Mutations in a nanobody against a Rhodoferax response regulator receiver domain

The target was a response regulator receiver domain-containing protein from Rhodoferax.

Target sequence: MKANSFKSDLIDILVVDDVPDAAESLAMLLEIDGYSVRMAFSAQDALDAIETSTPLCVLLDIAMPGMDGLDLARHLRAKFGDDVILVAVTGSSTLDPRVNAAFALVDHHFVKPVLASDIQKLFPPQRT

Starting nanobody, numbered sequentially along the chain: EVKLVESGGGLVQPGGSLRLSCAASGSISIFFQMGWYRQTPGKQRDLVADIYSIGVTHYGDSVKGRFTISRDNTKNTVYLQMNSLKPEDTAVYYCYGKTRKLVEYWGQGTQVTVSS

Co-folded model of the target and the binder:
Amino acid sequence: MKANSFKSDLIDILVVDDVPDAAESLAMLLEIDGYSVRMAFSAQDALDAIETSTPLCVLLDIAMPGMDGLDLARHLRAKFGDDVILVAVTGSSTLDPRVNAAFALVDHHFVKPVLASDIQKLFPPQRT
Amino acid sequence: EVKLVESGGGLVQPGGSLRLSCAASGSISIFFQMGWYRQTPGKQRDLVADIYSIGVTHYGDSVKGRFTISRDNTKNTVYLQMNSLKPEDTAVYYCYGKTRKLVEYWGQGTQVTVSS
Repeated sequence: MKANSFKSDLIDILVVDDVPDAAESLAMLLEIDGYSVRMAFSAQDALDAIETSTPLCVLLDIAMPGMDGLDLARHLRAKFGDDVILVAVTGSSTLDPRVNAAFALVDHHFVKPVLASDIQKLFPPQRT
Repeated sequence: EVKLVESGGGLVQPGGSLRLSCAASGSISIFFQMGWYRQTPGKQRDLVADIYSIGVTHYGDSVKGRFTISRDNTKNTVYLQMNSLKPEDTAVYYCYGKTRKLVEYWGQGTQVTVSS
């Protein structure tokens, strides 16, 4: 008997950040901890990725210059409601007005750098 | 507050099947994630299976291919269909739910015993 474990064992996370090095660094950290991670470097790339497969969690940089991070969050809430965990990720504190605007849309927000332990809180432990 | 109540446990022979139900006292749509853990004496609770709000499911390695989790929002119930049961599946099975605000809910547990 053969288990197809890697499909059902991996939590699918989409990282959205228009700074490729930032997205890649976070993606690598999460992959080491056993998550399935995809990256998108624009709002459109994120929408294309989601059409391919709906992630359980989207980490998006609300403060992305030249990118509609807040508009992406609105779109995802309109399309998926509460079915997807949305997490705002910023380089600034929660006092940033853009982060405050996101509070009604996202479930959580983290200030960079995001730790794997922050993400682990969102999903059930294997043992308790 | 919402309560989770398990049913469907019992004694079954190896190779047999059981269907566990977890009925919620309120809408299960509040749960981002629902699932089942199991516990044998002296051990921690192990994740058996879970189902997320978007319908994605996840299974522990030892049950993959034999167990199926599903949810019925109209009945506010989550099910665990357990086929090809083995003695090592003997445990107390707990229903579990987590909201997207990270509030956790647990049922009281139901005993499953697989023995000839």

All structures and binding effects below were predicted by a model, and experiments might show otherwise.

Predicted binding improved after I54L in the binder's CDR2, and this variant became the current lead. I54 had packed against target L56 and D83, and leucine kept both contacts while also reaching target T54. Moving the side-chain branch farther from the backbone may have suited this surface, although nearby contacts were also gained and some framework contacts with the target's C-terminal tail were lost.

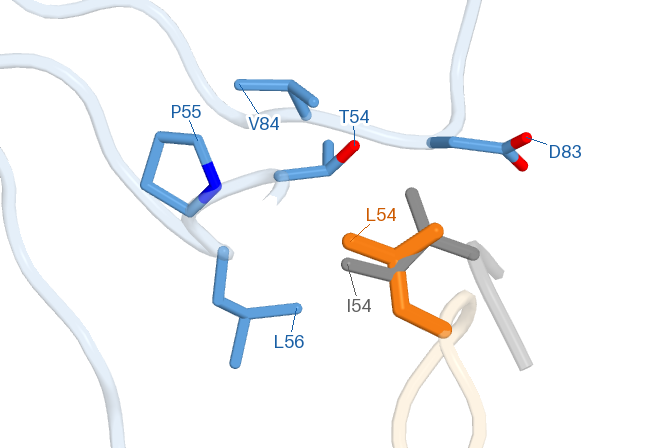
I54L beside target T54, L56 and D83, with the old side chain in gray, the new one in orange and target residues in blue. In every panel, a dashed line is a polar contact in that particular model; some don't hold up in repeat predictions, and the text doesn't count them.

The variant carrying T57K and H58I in CDR2 was predicted to far outperform the current lead, and replaced it. T57 had hydrogen bonded to target D9, whereas K57 engaged that residue through its backbone, with no salt bridge. H58 had touched target I11 and hydrogen bonded to D9 and Q126; isoleucine kept only the packing on I11. A nonpolar neighbor plausibly suited I11, but this variant alone could not separate the two mutations.

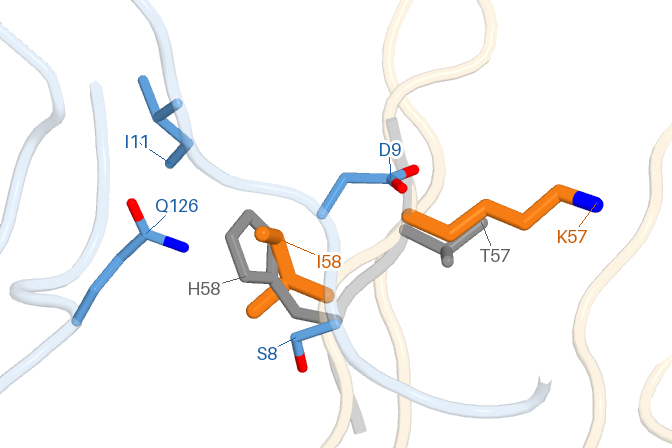
T57K and H58I near target S8, D9, I11 and Q126.

Together, F32R in CDR1 and D50A and S53R in CDR2 stabilized the modelled complex, and all three were carried forward. F32 had rested on target L56, I85 and F123. Arginine kept the I85 contact and added a salt bridge to D107 and a hydrogen bond to the D82 backbone, despite lying near the target's positive R77. R53 replaced serine's hydrogen bond to the target D83 backbone with a salt bridge to its side chain, and A50 packed on target P124, which aspartate had only grazed. The added positive charge probably complemented these acidic loops, though the pose also shifted and no mutation could be credited alone.

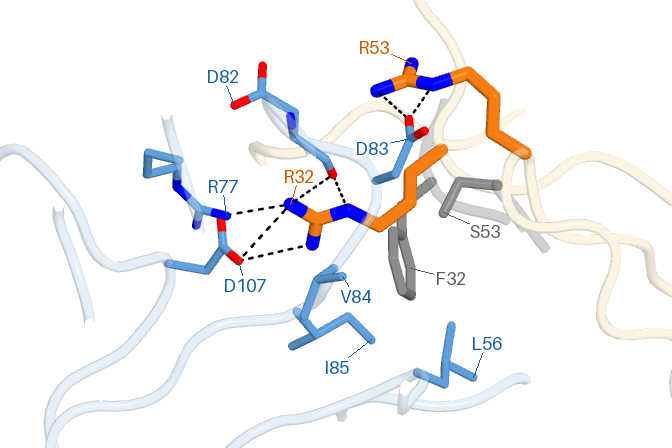
F32R and S53R among target R77, D82, D83, I85 and D107.

In terms of predicted binding, R53E with Y59W in CDR2 was a step backward from the current lead. Glutamate removed the salt bridge to target D83 and put two negative charges close together. W59 packed on target S8 where tyrosine had packed on K7, and added a backbone hydrogen bond to Q126. The charge reversal was the likelier cause, although it was not tested separately.

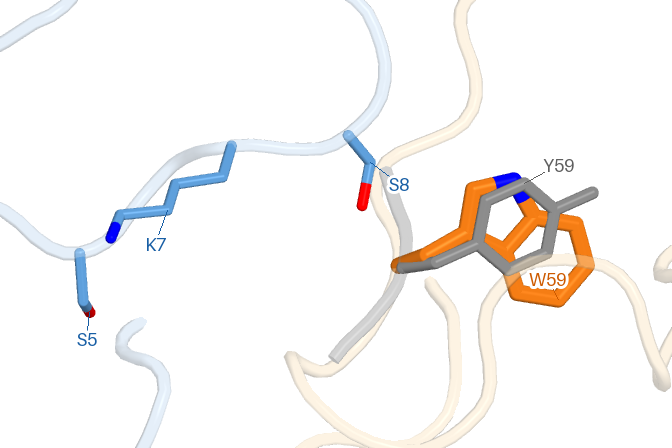
Y59W beside target S5, K7 and S8.

Binding after the reversion K57T was predicted to be about the same, and the lead kept K57. Threonine made no consistent target contact, so the backbone hydrogen bonds to target D9 appeared dispensable. This suggested that H58I had supplied most of the earlier gain from T57K and H58I.

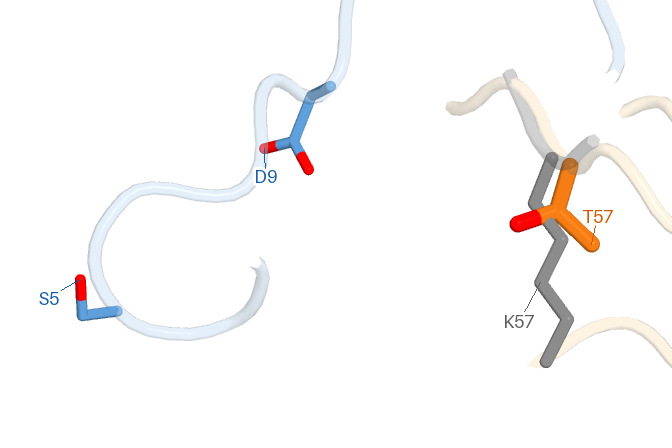
K57T near target S5 and D9.

A variant with R32V and the CDR3 mutation R100Q fell far short of the current lead in predicted binding. Valine still packed on target I85 but lost arginine's bonds to D82 and D107. R100 had formed salt bridges with both aspartates, whereas glutamine offered hydrogen bonds to target D107 and H108. The salt bridge from binder R53 to D83 also disappeared. Neutral side chains seemed a poor substitute at this acidic patch, even though they removed the like charges near target R77.

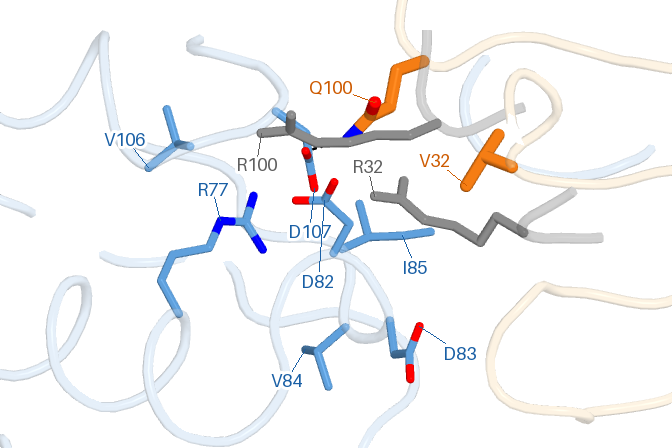
R32V and R100Q near target R77, D82, I85 and D107.

R32H combined with L54H strongly destabilized the predicted complex. H32 retained only the packing on target I85; histidine, shorter and mostly uncharged, did not reproduce the salt bridge to D107. H54 gained a hydrogen bond to the target D83 backbone but lost the T54 contact. Either mutation could have contributed, though this was another large loss that involved removing R32.

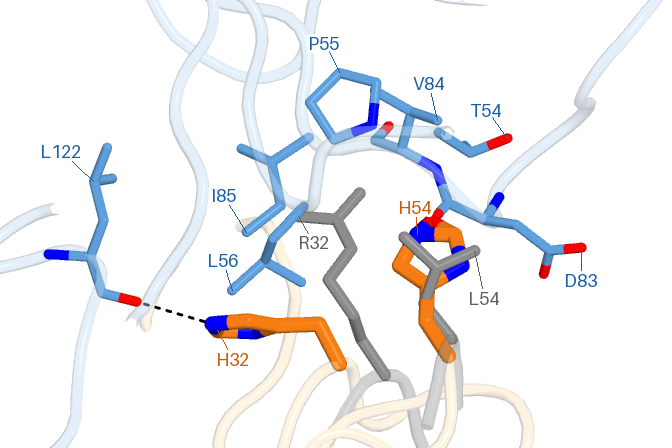
R32H and L54H with target T54, L56, D83 and I85.

For computed binding, V56I in CDR2 together with K57T was a setback. Isoleucine packed on target L56 just as valine had, and threonine again gave up the bonds to target D9. Since K57T alone had made little difference, V56I was the probable cause. Its own contacts did not explain why, but binder L54 lost touch with target T54, hinting that the extra bulk disturbed the loop.

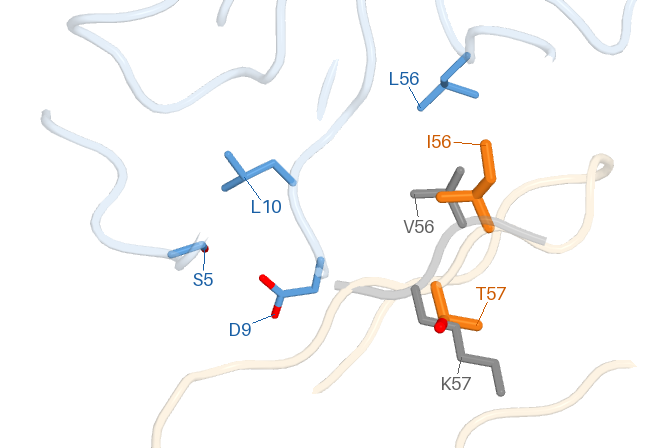
V56I and K57T near target D9, L10 and L56.

Predicted binding improved after Q33E in CDR1 with R53K and I58L, and this variant became the current lead. E33 packed on target P124, which glutamine had hardly reached. K53 stayed against target D83 but formed its salt bridge with D82 instead. L58 kept isoleucine's contacts with target I11 and P124 and added D9, while binder A50 and Y52 lost contact with P124. These conservative changes may have refined the fit, but their separate effects were unresolved.

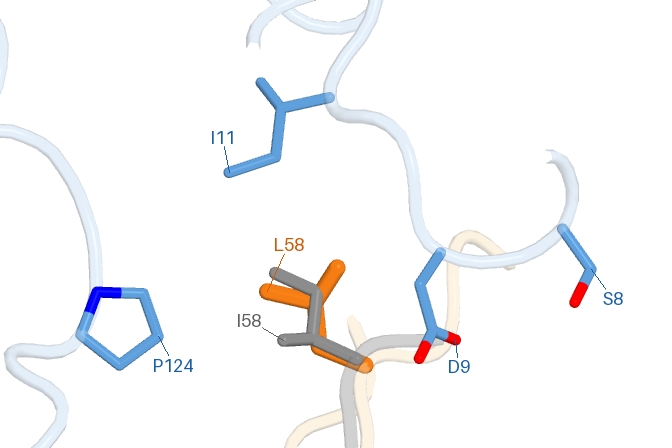
I58L with target S8, D9, I11 and P124.

The binder carrying Y52D and Y59F in CDR2 and K98G in CDR3 was predicted to bind far less well than the current lead. It could not be placed reliably on the target, so its contacts were unknown. In the lead, Y52 packed on target L56, while Y59 and K98 only brushed the target. Exchanging an aromatic ring for a carboxylate beside that leucine was a plausible cause, though glycine could also have loosened CDR3.

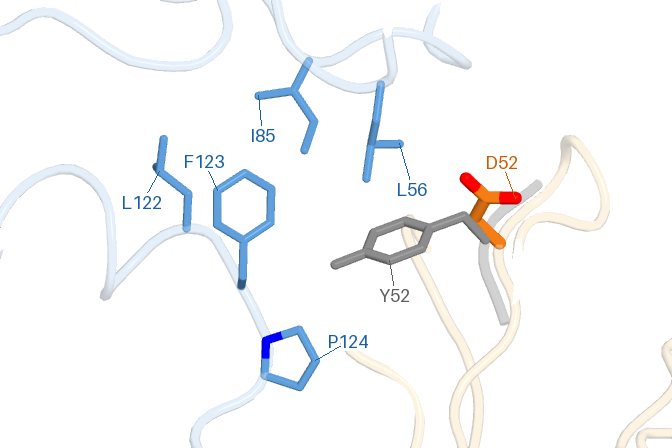
Y52D laid onto the earlier design's pose, with target L56, I85, F123 and P124.

L54R on its own destabilized the modelled complex. Arginine hydrogen bonded to the backbone of target T54 and P55 and packed on T54 and D83, but gave up leucine's contact with L56. Binder R32 also lost its hydrogen bond to target D82. Nonpolar packing apparently mattered more here than added polar bonds, and a positive charge did not help simply by lying near D83.

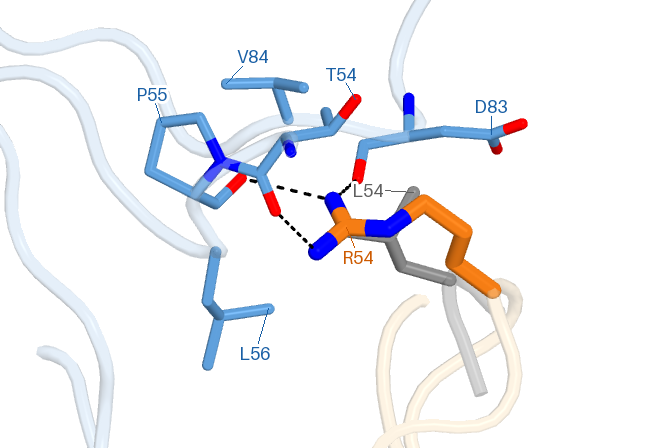
L54R beside target T54, P55, L56 and D83.

In predicted binding, Y52E and L54S with the CDR3 mutation L102N were a large step backward. No dependable pose emerged. In the lead, Y52 and L54 both lay against target L56, and L102 against H108. Making all three polar presumably removed too much hydrophobic contact, with no single mutation isolated.

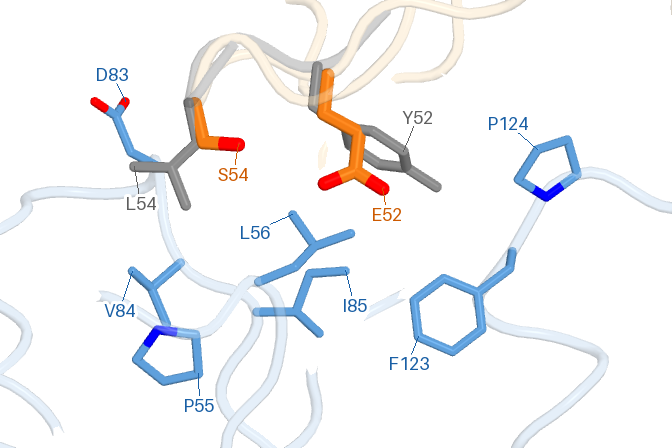
Y52E and L54S laid onto the earlier design's pose, near target P55, L56, D83 and F123.

Computed binding was greatly reduced after L58E and L102R, and the binder's position was again uncertain. L58 had packed on target D9, I11 and P124, so glutamate would have brought a negative charge to an aspartate and two nonpolar residues. Arginine in place of L102, which packed on target H108, may have been unwelcome near target K121. Both explanations remained conjectures.

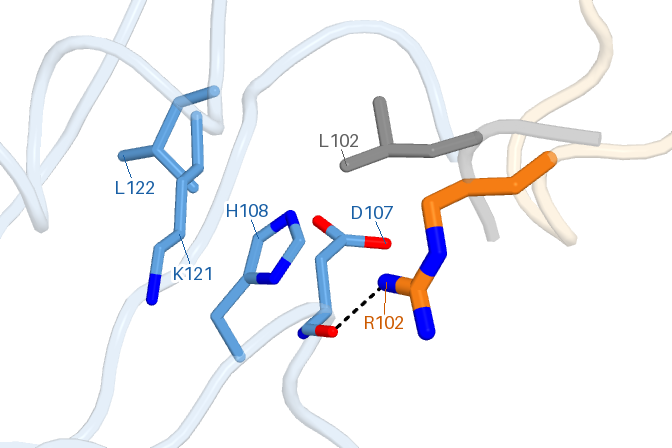
L102R near target D107, H108, K121 and L122.

The variant carrying L54G, K57R and L102V was predicted to underperform the current lead. Glycine lost the packing on target T54 and L56, and valine no longer held contact with H108. R57 made backbone hydrogen bonds to target D9, which K57 scarcely touched in this lead, and binder K53 gained a salt bridge to D83. These additions apparently did not make up for shortening both leucines.

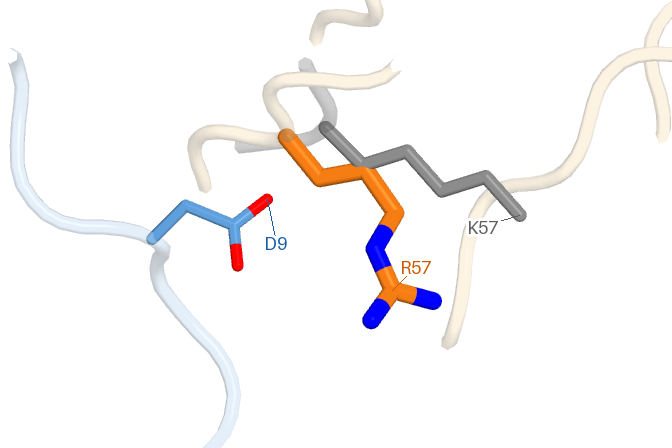
K57R beside target D9.

E33Q, L54R and L58I together destabilized the predicted complex. Q33 still packed on target P124, but I58 kept only I11 of leucine's partners. R54 again exchanged packing on target L56 for hydrogen bonds to the T54 and P55 backbone. Because L54R had been unfavorable alone, it could account for the loss, leaving the effect of the two reversions unclear.

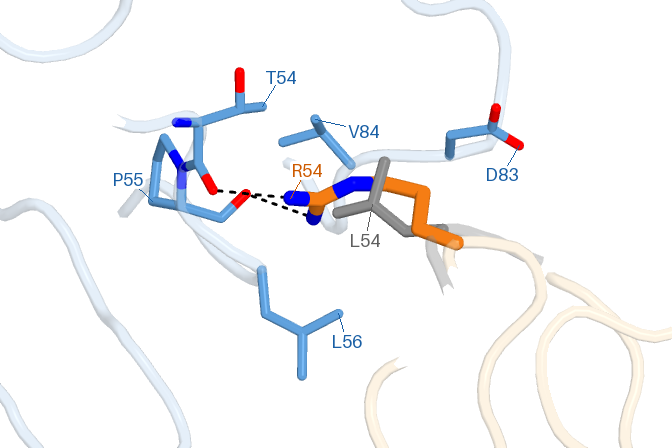
L54R with target T54, P55, L56 and D83.

As for predicted binding, R32N with L102Y was a major setback. Asparagine preserved the hydrogen bond to the target D82 backbone but lost the D107 salt bridge and the I85 packing. Tyrosine kept the target H108 contact and also packed on and hydrogen bonded to L122, while binder Y37 lost its contacts with the target's tail. Every replacement of R32 had now accompanied a large loss, which implicated that arginine, although a second mutation was always present.

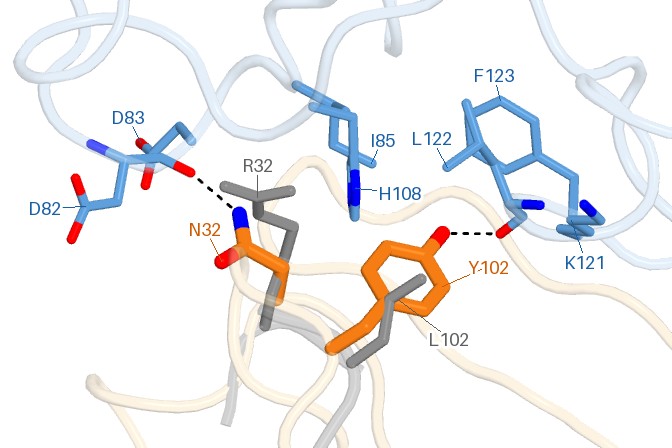
R32N and L102Y among target D82, I85, H108 and L122.

Predicted binding dropped sharply after V56D. Aspartate made only marginal contact with target L56, against which valine had packed, and binder L54 lost its contacts with both T54 and L56 of the target. A carboxylate at this nonpolar spot probably unsettled the surrounding loop. Together with the V56I variant, this pointed to a preference for a small hydrophobic side chain.

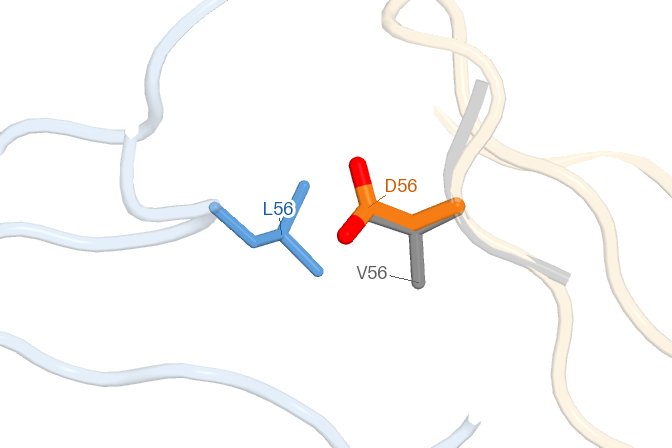
V56D beside target L56.

The best design overall was the lead established by Q33E, R53K and I58L. It differed from the start by F32R, Q33E, D50A, S53K, I54L, T57K and H58L, and was predicted to bind far better, with a confidently modelled interface.

Final sequence: EVKLVESGGGLVQPGGSLRLSCAASGSISIFREMGWYRQTPGKQRDLVAAIYKLGVKLYGDSVKGRFTISRDNTKNTVYLQMNSLKPEDTAVYYCYGKTRKLVEYWGQGTQVTVSS

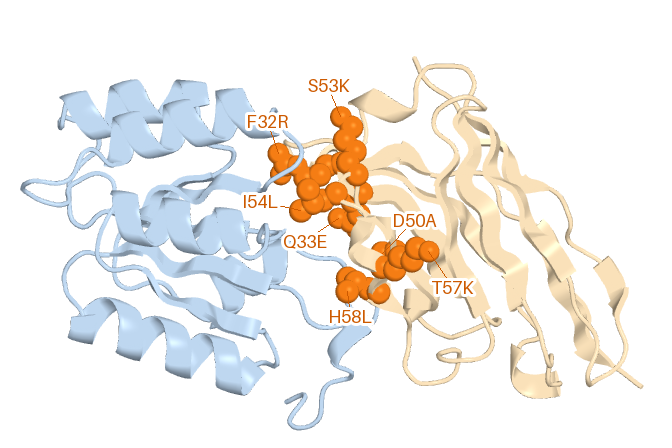
The whole final complex, with the target in pale blue, the binder in pale orange and side chains that differ from the start as orange spheres.

Overall, the predictions favored long, positive side chains facing the target's acidic D82, D83 and D107: arginine at binder positions 32 and 100, and lysine or arginine at 53. Beside this patch they favored hydrophobic packing, with binder Y52, L54 and V56 around target L56, leucine or isoleucine at 58 against target I11, and L102 against target H108. The evidence was most direct at positions 54 and 56, where single mutations were tested, while position 57 accepted lysine or threonine about equally. Binder framework residues Y37, Q44 to L47 and W106 held the target's tail from P124 to T128, but were never varied. The predictions argued against removing the positive charges, placing acidic residues at binder positions 52, 53, 56 or 58, enlarging V56, or trading nonpolar packing for extra hydrogen bonds at position 54.